Biochemist: The target is the mitochondrial import inner membrane translocase subunit TIM50 from Ichthyophthirius multifiliis: MITEFRKYLSLIYRGLIYSTKCLRGPSDQYIQTKQVELQQPKKQTGNTLFLDLDETLIHSCSLNENPDVILKVGEINEPQFHIGFRIRPYCMDFLKALVEYWDIYIFTASSSTYSNAIINYLDPERKYINGILNRSNCMETKNGFFIKDLRIAKGKDLRKIILVDNLSHSFGFQIDNGIPILEWHHNKYDEELKHLTGYLIEASQVEDIRVFNRQKLKLQELIKNNINDL

The starting design is a 78-residue minibinder: MKKIKKLPNGELDLANDPQVKQAVKIILFMMGSSEDKDLTEEQKDAKVDKFIEENKDDLNDLFQELLEEDEEEEKKNQ

Computed backbone of the complex, before any changes:
Amino acid sequence: MITEFRKYLSLIYRGLIYSTKCLRGPSDQYIQTKQVELQQPKKQTGNTLFLDLDETLIHSCSLNENPDVILKVGEINEPQFHIGFRIRPYCMDFLKALVEYWDIYIFTASSSTYSNAIINYLDPERKYINGILNRSNCMETKNGFFIKDLRIAKGKDLRKIILVDNLSHSFGFQIDNGIPILEWHHNKYDEELKHLTGYLIEASQVEDIRVFNRQKLKLQELIKNNINDL
Amino acid sequence: MKKIKKLPNGELDLANDPQVKQAVKIILFMMGSSEDKDLTEEQKDAKVDKFIEENKDDLNDLFQELLEEDEEEEKKNQ
């Protein structure tokens, strides 16, 4: 209990305090230059779910650390390299359960080559994942952090978007659209995606997901209680 | 994180700090099971008080660490 409490407090408090105290949001004009058209979802559920990749759904590791999967990546006329990774428990069950309620996309701070390789393995027919946003879609801060500003998703209603990420600064510009998840590396008994499945099904039923998420997670209240007046 | 009042023995007075209690309440019930759905606000507050008392030393270390990080963050932004 106290160990998990420490992890949650550290994850939420440090990342979101950094975002609110140290960052200024991009201009509307800059957002327009970053806007992208998401690949058309197959089911068009009306709700958009962005999922972080590394330490949220999978964890990359060296080949000598017993990865679940080893991929060979590279163009025919270029050097080839290997990606080893582990898959978080309930990852595929999570995607399968949520595809009826959410139009699912990956939003990662990793490179296009790396993320495409992993998603092509996990969902080769794109049964669950409609598309991938990568590092070029993020807003990089002076300190090298990547912010995932949801306003870049052209034509999507913020009332109907969730971003799940193990780095809480990722949703620092739309805190009520964010769900922090404990980072994952190797624990085969991790159940975070299982619990999140039920939460996201419930969230998919409301008119404004931000109101629901704010009331349930209370992230803004946690941040406000730690903001001092000058 | 605002300064937390210290007890005469030098430990943080966590049980009487509204900021600490609110943070504990938010995180504890974010971690909670479906069994916590039916609790009244008074029952939730009682669980928070119990959690703080049972974990006093660990929470003291944690909040002291957070206060030190806030001071270092302020210096970097000056």
């Amino acid at each position: 209990m106290i160990t998990e409490f420490r992890k949650y407090l550290s994850l939420i408090y440090r990342g979101l305090i950094y975002s609110t105290k140290c960052l200024r949001g991009p201009s509307d004009q800059y957002i327009q230059t970053k806007q992208v058209e998401l690949q058309q979802p197959k089911k068009q559920t009306g709700n958009t779910l962005f999922l972080d990749l590394d330490e949220t759904l999978i964890h990359s590791c060296s080949l000598n650390e017993n990865p679940d999967v080893i991929l060979k990546v590279g163009e025919i006329n270029e050097p080839q390299f290997h990606i080893g990774f582990r898959i978080r428990p309930y990852c595929m069950d999570f995607l399968k359960a949520l595809v009826e309620y959410w139009d699912i996309y990956i939003f990662t701070a990793s490179s296009s080559t790396y993320s495409n390789a992993i998603i092509n393995y996990l969902d080769p027919e794109r049964k669950y994942i409609n598309g991938i946003l990568n590092r070029s879609n993020c807003m990089e801060t002076k300190n090298g952090f990547f912010i995932k500003d949801l306003r870049i998703a052209k034509g999507k209603d913020l009332r109907k978007i969730i971003l799940v990420d193990n780095l809480s600064h990722s949703f620092g510009f739309q805190i009520d659209n964010g769900i922090p998840i404990l980072e994952w590396h190797h624990n085969k008994y991790d159940e975070e995606l299982k619990h999140l499945t039920g939460y996201l099904i419930e969230a998919s039923q409301v008119e404004d997901i931000r109101v629901f998420n704010r009331q349930k997670l209370k992230l803004q209240e946690l941040i406000k209680n730690n903001i001092n007046d000058l | 994180m605002k300064k937390i009042k210290k007890l005469p023995n030098g430990e943080l007075d966590l049980a009487n700090d509204p900021q600490v209690k609110q943070a504990v309440k938010i995180i504890l019930f974010m971690m909670g099971s479906s069994e916590d759905k039916d609790l009244t606000e008074e029952q939730k507050d009682a669980k928070v008080d119990k959690f703080i008392e049972e974990n006093k030393d660990d929470l003291n270390d944690l909040f002291q660490e957070l206060l030190e990080e806030d001071e270092e963050e302020e210096k970097k932004n000056q």

Where do they meet?

Structural biologist: Binder helices 1 and 3 cover a largely helical site. The target offers hydrophobic side chains, including F5, Y8, L9, I12, L217 and L222, alongside the charged R6, R14, K218 and E221. All structures and binding outcomes here are computed, and none has been measured.

Biochemist: With the starting design as our reference, is binding impaired by the binder mutation I26R?

Structural biologist: Yes, it's predicted to be. In helix 1, I26 rests against target K218, E221 and L222. Arginine probably suits that spot less than a compact hydrocarbon does, but this candidate can't be placed reliably, so its contacts are unknown. We keep isoleucine.

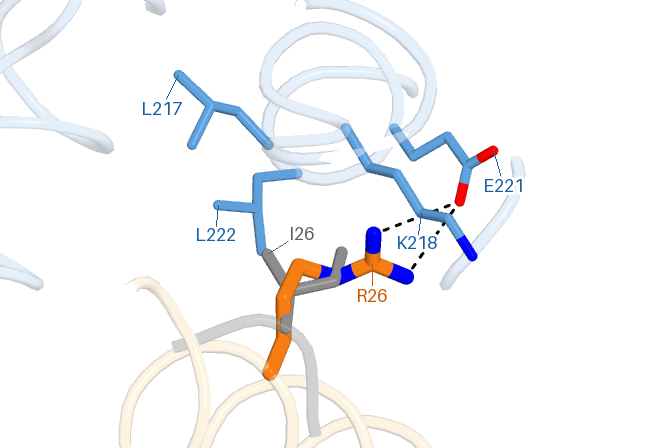
I26R is shown near target L217, K218, E221 and L222, with the old side chain gray, the new one orange and target residues blue. Each close-up shows one of several predicted models, with close polar atoms joined by dashes; the text goes by what most predictions agree on, which may be fewer bonds.

Biochemist: What would you expect from M30K?

Structural biologist: Likely weaker binding, so methionine stays. Binder M30, also in helix 1, nestles among target Y8, I12 and L217. Burying a charge there should be costly, though the lysine candidate has no dependable structure to confirm that.

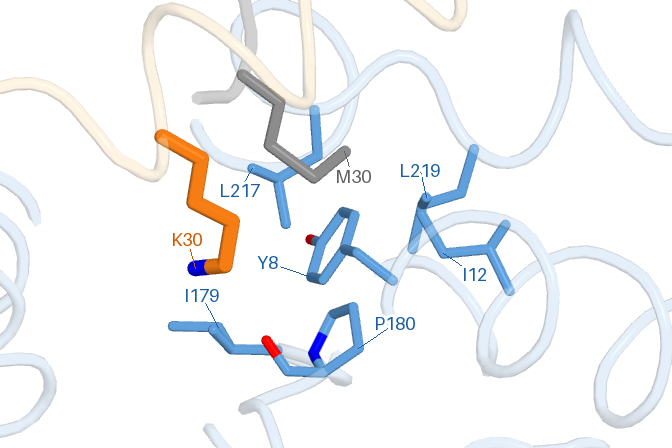
M30K is shown with target Y8, I12, I179, P180, L217 and L219.

Biochemist: Does Q19N improve binding?

Structural biologist: No, it's predicted to be roughly neutral. Glutamine at this helix 1 position grazes target N225, while the shorter asparagine settles against it. Trading one amide for another apparently adds little, and the reference stands.

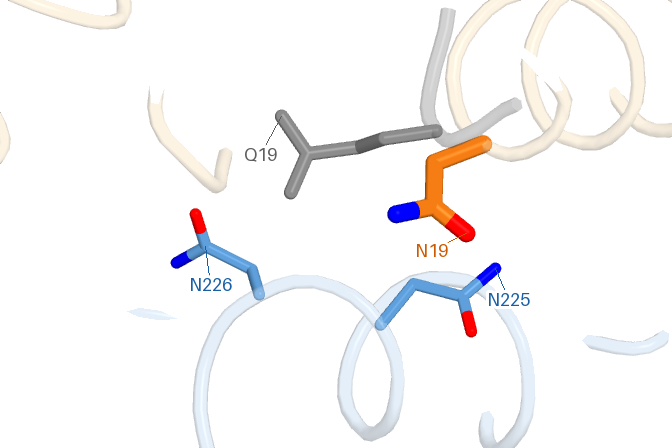
Q19N is shown with target N225 and N226.

Biochemist: Would swapping the reference for the L62E candidate improve our hit?

Structural biologist: No, the modelled change is lateral, and it isn't adopted. In helix 3, L62 touches target F5, R6 and L9. Glutamate gives up F5 and forms a salt bridge with R6, while binder E65 loses its own, so one bridge may simply replace another.

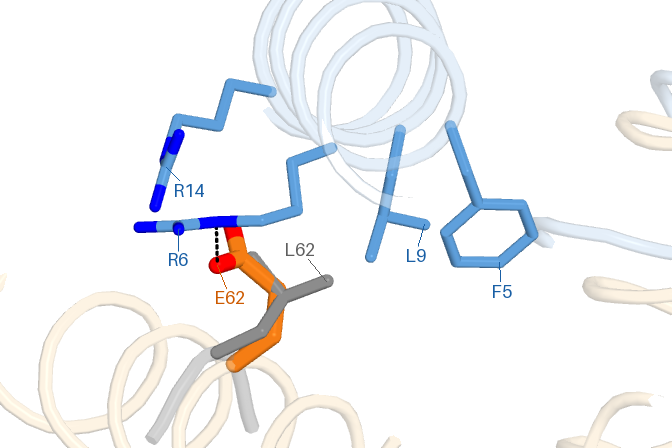
L62E is shown with target F5, R6, L9 and R14.

Biochemist: Is binding impaired by K44R and L62E together?

Structural biologist: Not at all; predicted binding is enhanced, and this becomes the reference. Binder E62 again takes over the bridge to target R6, and binder F29 now meets target Y199, K216 and L217. Since L62E alone is neutral, K44R seems to matter, by itself or in combination. Yet neither lysine nor arginine at that helix 3 position makes steady target contact here, so any effect may be indirect.

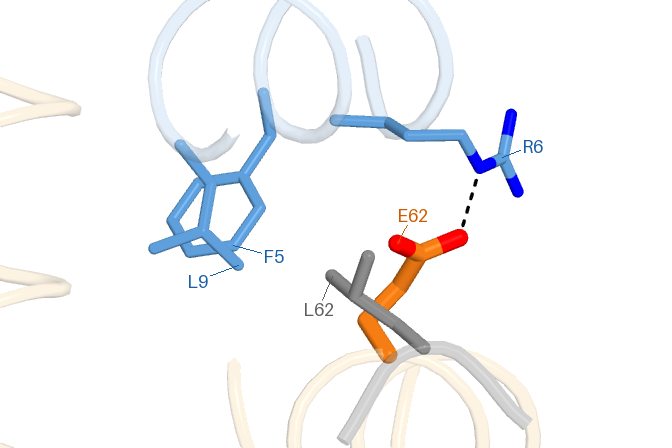
L62E is shown with target F5, R6 and L9.

Biochemist: What would you expect if E62I were applied next?

Structural biologist: Expect roughly unchanged binding. Isoleucine lies against target I2 and R6, and binder E65 recovers the salt bridge to R6, plausibly compensating for the lost glutamate. The reference keeps E62.

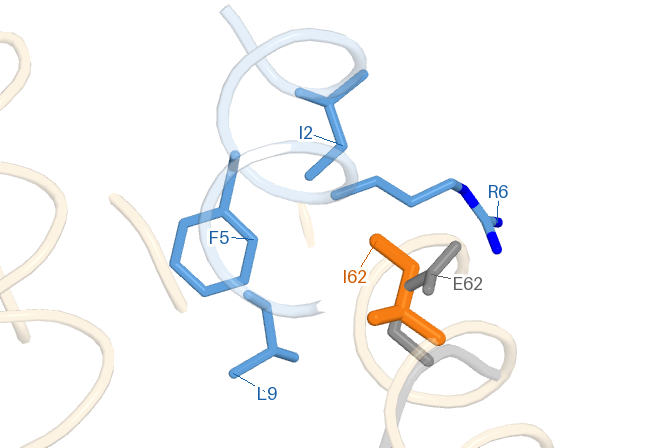
E62I is shown with target I2, F5, R6 and L9.

Biochemist: Does A23I improve binding?

Structural biologist: Yes, in the prediction, and it's carried forward. Alanine in helix 1 scarcely reaches target L222, whereas isoleucine contacts both L222 and Y13. The larger hydrophobic side chain probably fills space that alanine leaves empty.

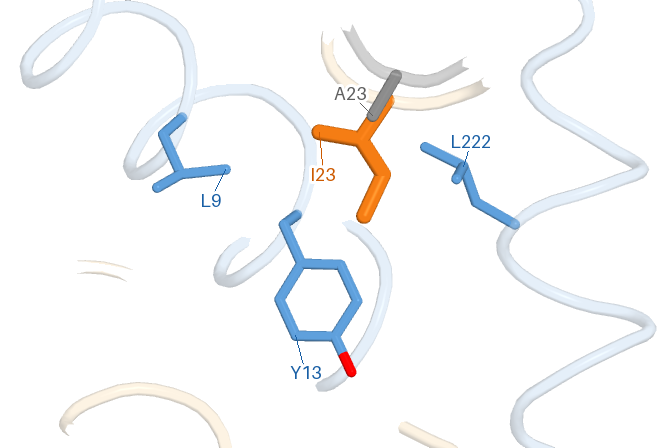
A23I is shown with target L9, Y13 and L222.

Biochemist: Would trading the reference for the E62R candidate help?

Structural biologist: No, that's a predicted setback, so glutamate stays. Arginine still touches target R6, but the salt bridge gives way to neighbouring positive charges. Repulsion would explain why this position accepts leucine, isoleucine and glutamate yet fares worse with arginine.

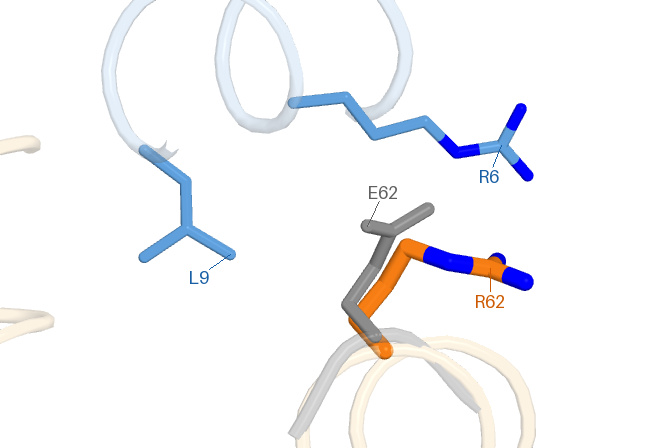
E62R is shown with target R6 and L9.

Biochemist: Is binding impaired by E73T?

Structural biologist: No, it's computed to be preserved. Binder E73, late in helix 3, only brushes target K21. Threonine makes no lasting contact, while binder E74 picks up a salt bridge to K21. The position looks peripheral, and the reference is unchanged.

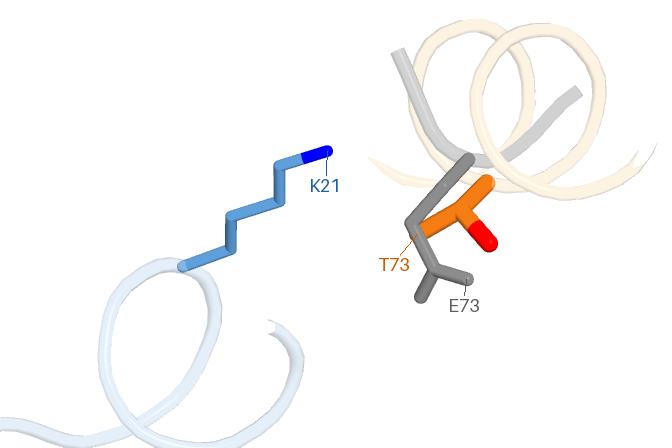
E73T is shown with target K21.

Biochemist: What would you expect from L66V with D70Y?

Structural biologist: Expect much weaker binding; neither is kept. In helix 3, L66 spans target L9, Y13 and R14, and the shorter valine loses R14. Tyrosine replaces binder D70's hydrogen bond to target Y13 with contacts to Y13, I17 and K21, including a hydrogen bond to K21. Binder M1 also loses its backbone hydrogen bond to Y13. The new contacts apparently can't repay those losses, but either mutation could be responsible.

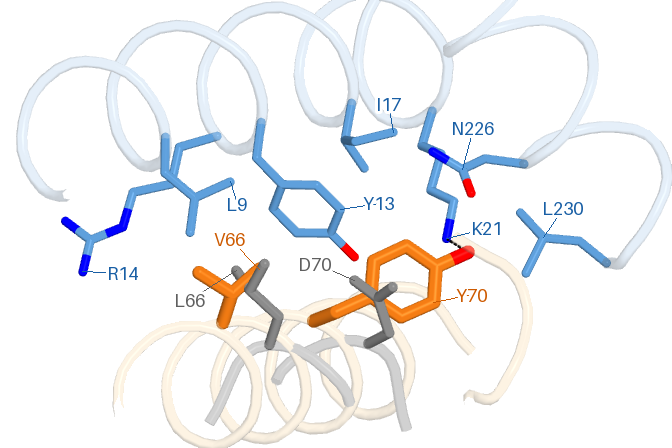
D70Y and L66V are shown with target L9, Y13, R14, I17, K21, N226 and L230.

Biochemist: Does I23L with E69K improve binding?

Structural biologist: No, the pair is modelled as roughly neutral and isn't retained. Leucine keeps target L222 and exchanges Y13 for L9, remaining in hydrophobic company. In helix 3, lysine loses E69's salt bridge to target R14 but still lies against it. That bridge may be dispensable, unless the mutations offset each other.

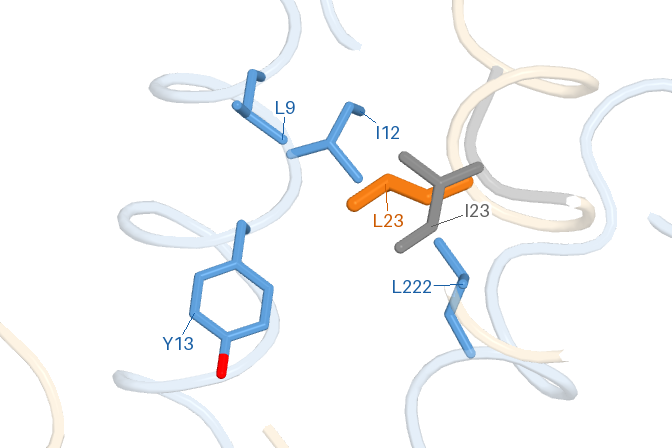
I23L is shown with target L9, I12, Y13 and L222.

Biochemist: Would a candidate carrying E35S and E62I improve our hit?

Structural biologist: No, it's a lateral move by prediction, so the reference holds. Neither glutamate nor serine at position 35, in helix 2, steadily engages the target. Binder I62 trades the salt bridge for nonpolar contact with target F5 and R6, again suggesting that either chemistry serves.

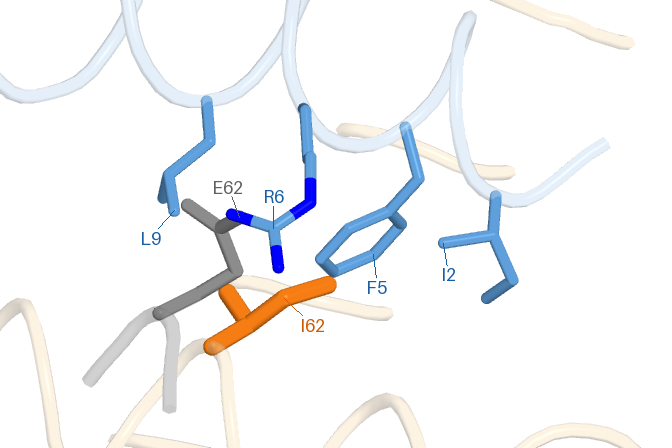
E62I is shown with target I2, F5, R6 and L9.

Biochemist: Is binding impaired by N55A plus L66N?

Structural biologist: Yes, predicted binding is impaired, and both are dropped. Alanine removes a marginal contact between helix 3 and target I2. Asparagine at 66 hydrogen-bonds to target R14 but gives up leucine's packing against L9, Y13 and R14. That lost hydrophobic cover seems the likelier cause, though the mutations aren't separated.

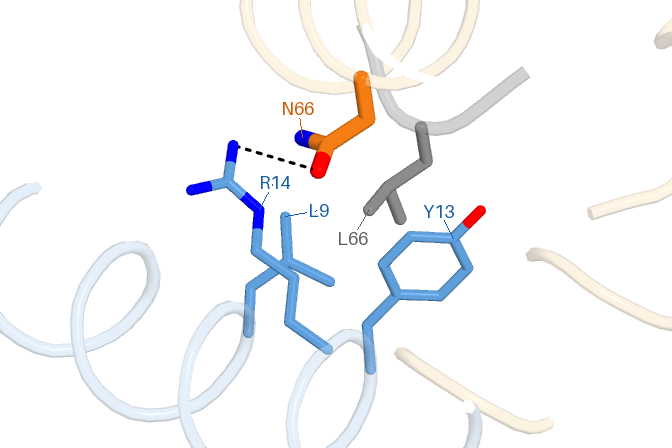
L66N is shown with target L9, Y13 and R14.

Biochemist: What would you expect from Q22L?

Structural biologist: Stronger binding, probably, and this becomes the reference. Glutamine in helix 1 leans on target E221, while leucine reaches K218, E221 and L222. Charged residues have hydrocarbon stems, which may join L222 in giving leucine a nonpolar surface. Binder E41 also gains a salt bridge to target K218.

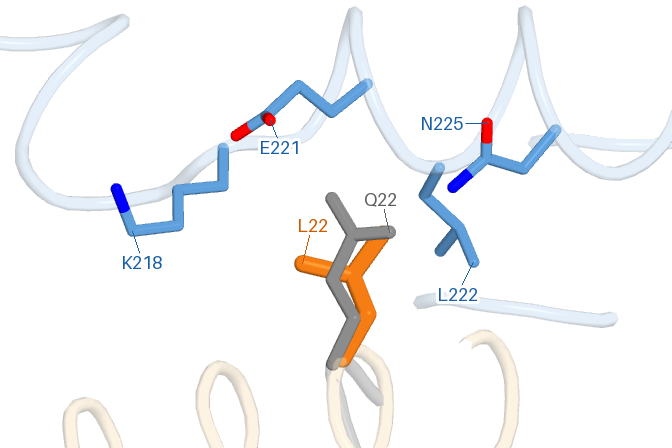
Q22L is shown with target K218, E221, L222 and N225.

Biochemist: Does S33Y improve binding?

Structural biologist: No, it's computed to be about neutral, so serine stays. This binder loop residue hardly meets target H195, whereas tyrosine lies against H195 and Y199. The contacts don't explain why that extra surface brings no gain.

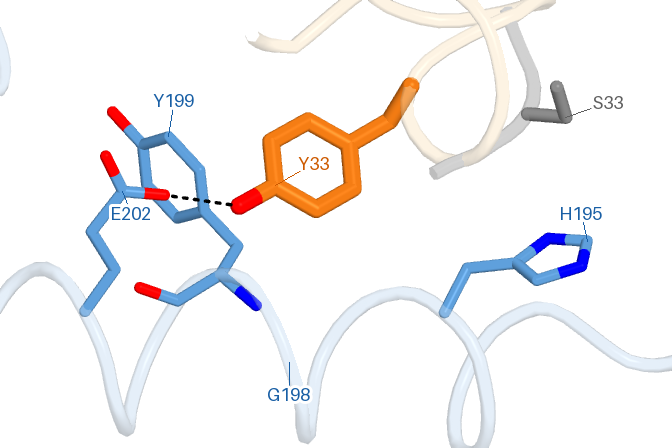
S33Y is shown with target H195, G198, Y199 and E202, with the old binder laid onto the new pose.

Biochemist: Would swapping the reference for F29H with L66I improve our hit?

Structural biologist: No, that's a large predicted setback, and we keep the reference. In helix 1, F29 sits against target Y199, K216 and L217; the smaller, more polar histidine merely skims K216. Isoleucine at 66 touches target L9 and Y13, where leucine touches Y13 and R14. Losing either the phenyl ring's packing or the R14 contact could contribute.

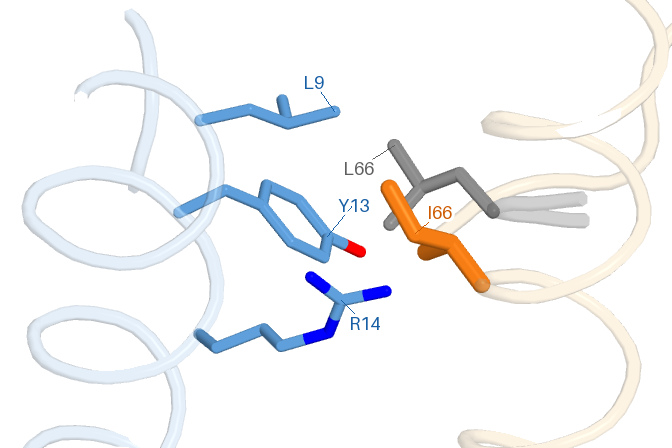
L66I is shown with target L9, Y13 and R14.

Biochemist: Is binding impaired by V20I with F29E?

Structural biologist: Yes, severely in the prediction, so neither is adopted. Position 20 in helix 1 has no consistent target contact before or after. Glutamate at 29 abandons phenylalanine's contacts for a salt bridge with target K218, and the binder shifts on the target. A charge probably can't replace that hydrophobic packing, although V20I may play a part.

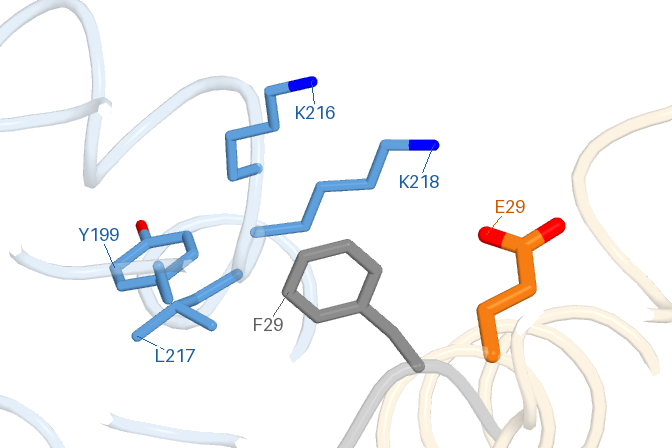
F29E is shown with target Y199, K216, L217 and K218.

Biochemist: What would you expect from L22P?

Structural biologist: Expect far weaker binding; leucine stays. Proline loses the contacts with target K218, E221 and L222 and only grazes N225, while binder E41's bridge to K218 disappears. Lacking a backbone amide hydrogen, proline may also distort helix 1.

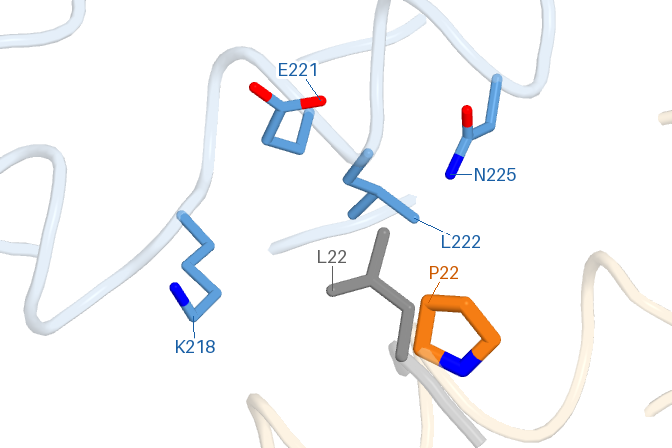
L22P is shown with target K218, E221, L222 and N225.

Biochemist: Which design comes out best overall?

Structural biologist: The one carrying Q22L, A23I, K44R and L62E, which has a confidently modelled interface and is predicted to bind far better than the start: MKKIKKLPNGELDLANDPQVKLIVKIILFMMGSSEDKDLTEEQRDAKVDKFIEENKDDLNDEFQELLEEDEEEEKKNQ

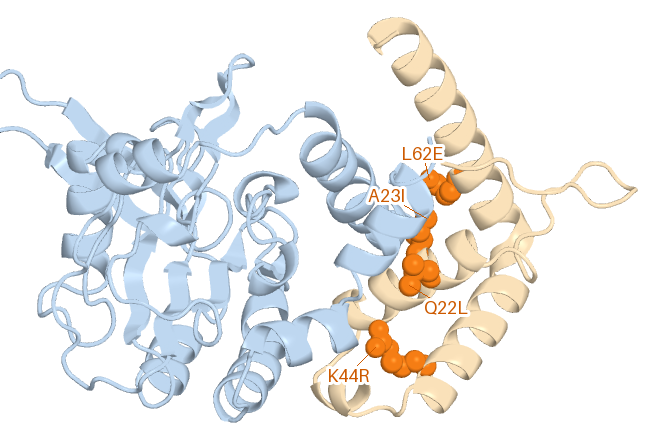
The whole final complex is shown with the target pale blue, the binder pale orange and side chains that differ from the start as orange spheres.

Biochemist: So what does this target want from a binder?

Structural biologist: The predictions favor a broad hydrophobic face on helix 1. Binder L22, I23 and I26 gather around target L222, and leucine may also serve at 23. Binder F29 covers target Y199, K216 and L217, and binder M30 sits by target Y8 and I12. Binder V24, I27 and M31 meet target F5, though no candidate varies them.

On helix 3, they favor leucine at 66 and aspartate at 70, both beside target Y13, although the evidence for these, as for F29, comes from paired mutations. Position 62 accepts glutamate or an aliphatic side chain, and R44 is favored in combination with E62.

They argue against positive charge at binder positions 26, 30 and 62, proline at 22, and probably polar replacements at 29 or polar and beta-branched ones at 66. Extra contact at 19 or 33 brings no predicted gain, whereas better nonpolar coverage around target L222 does.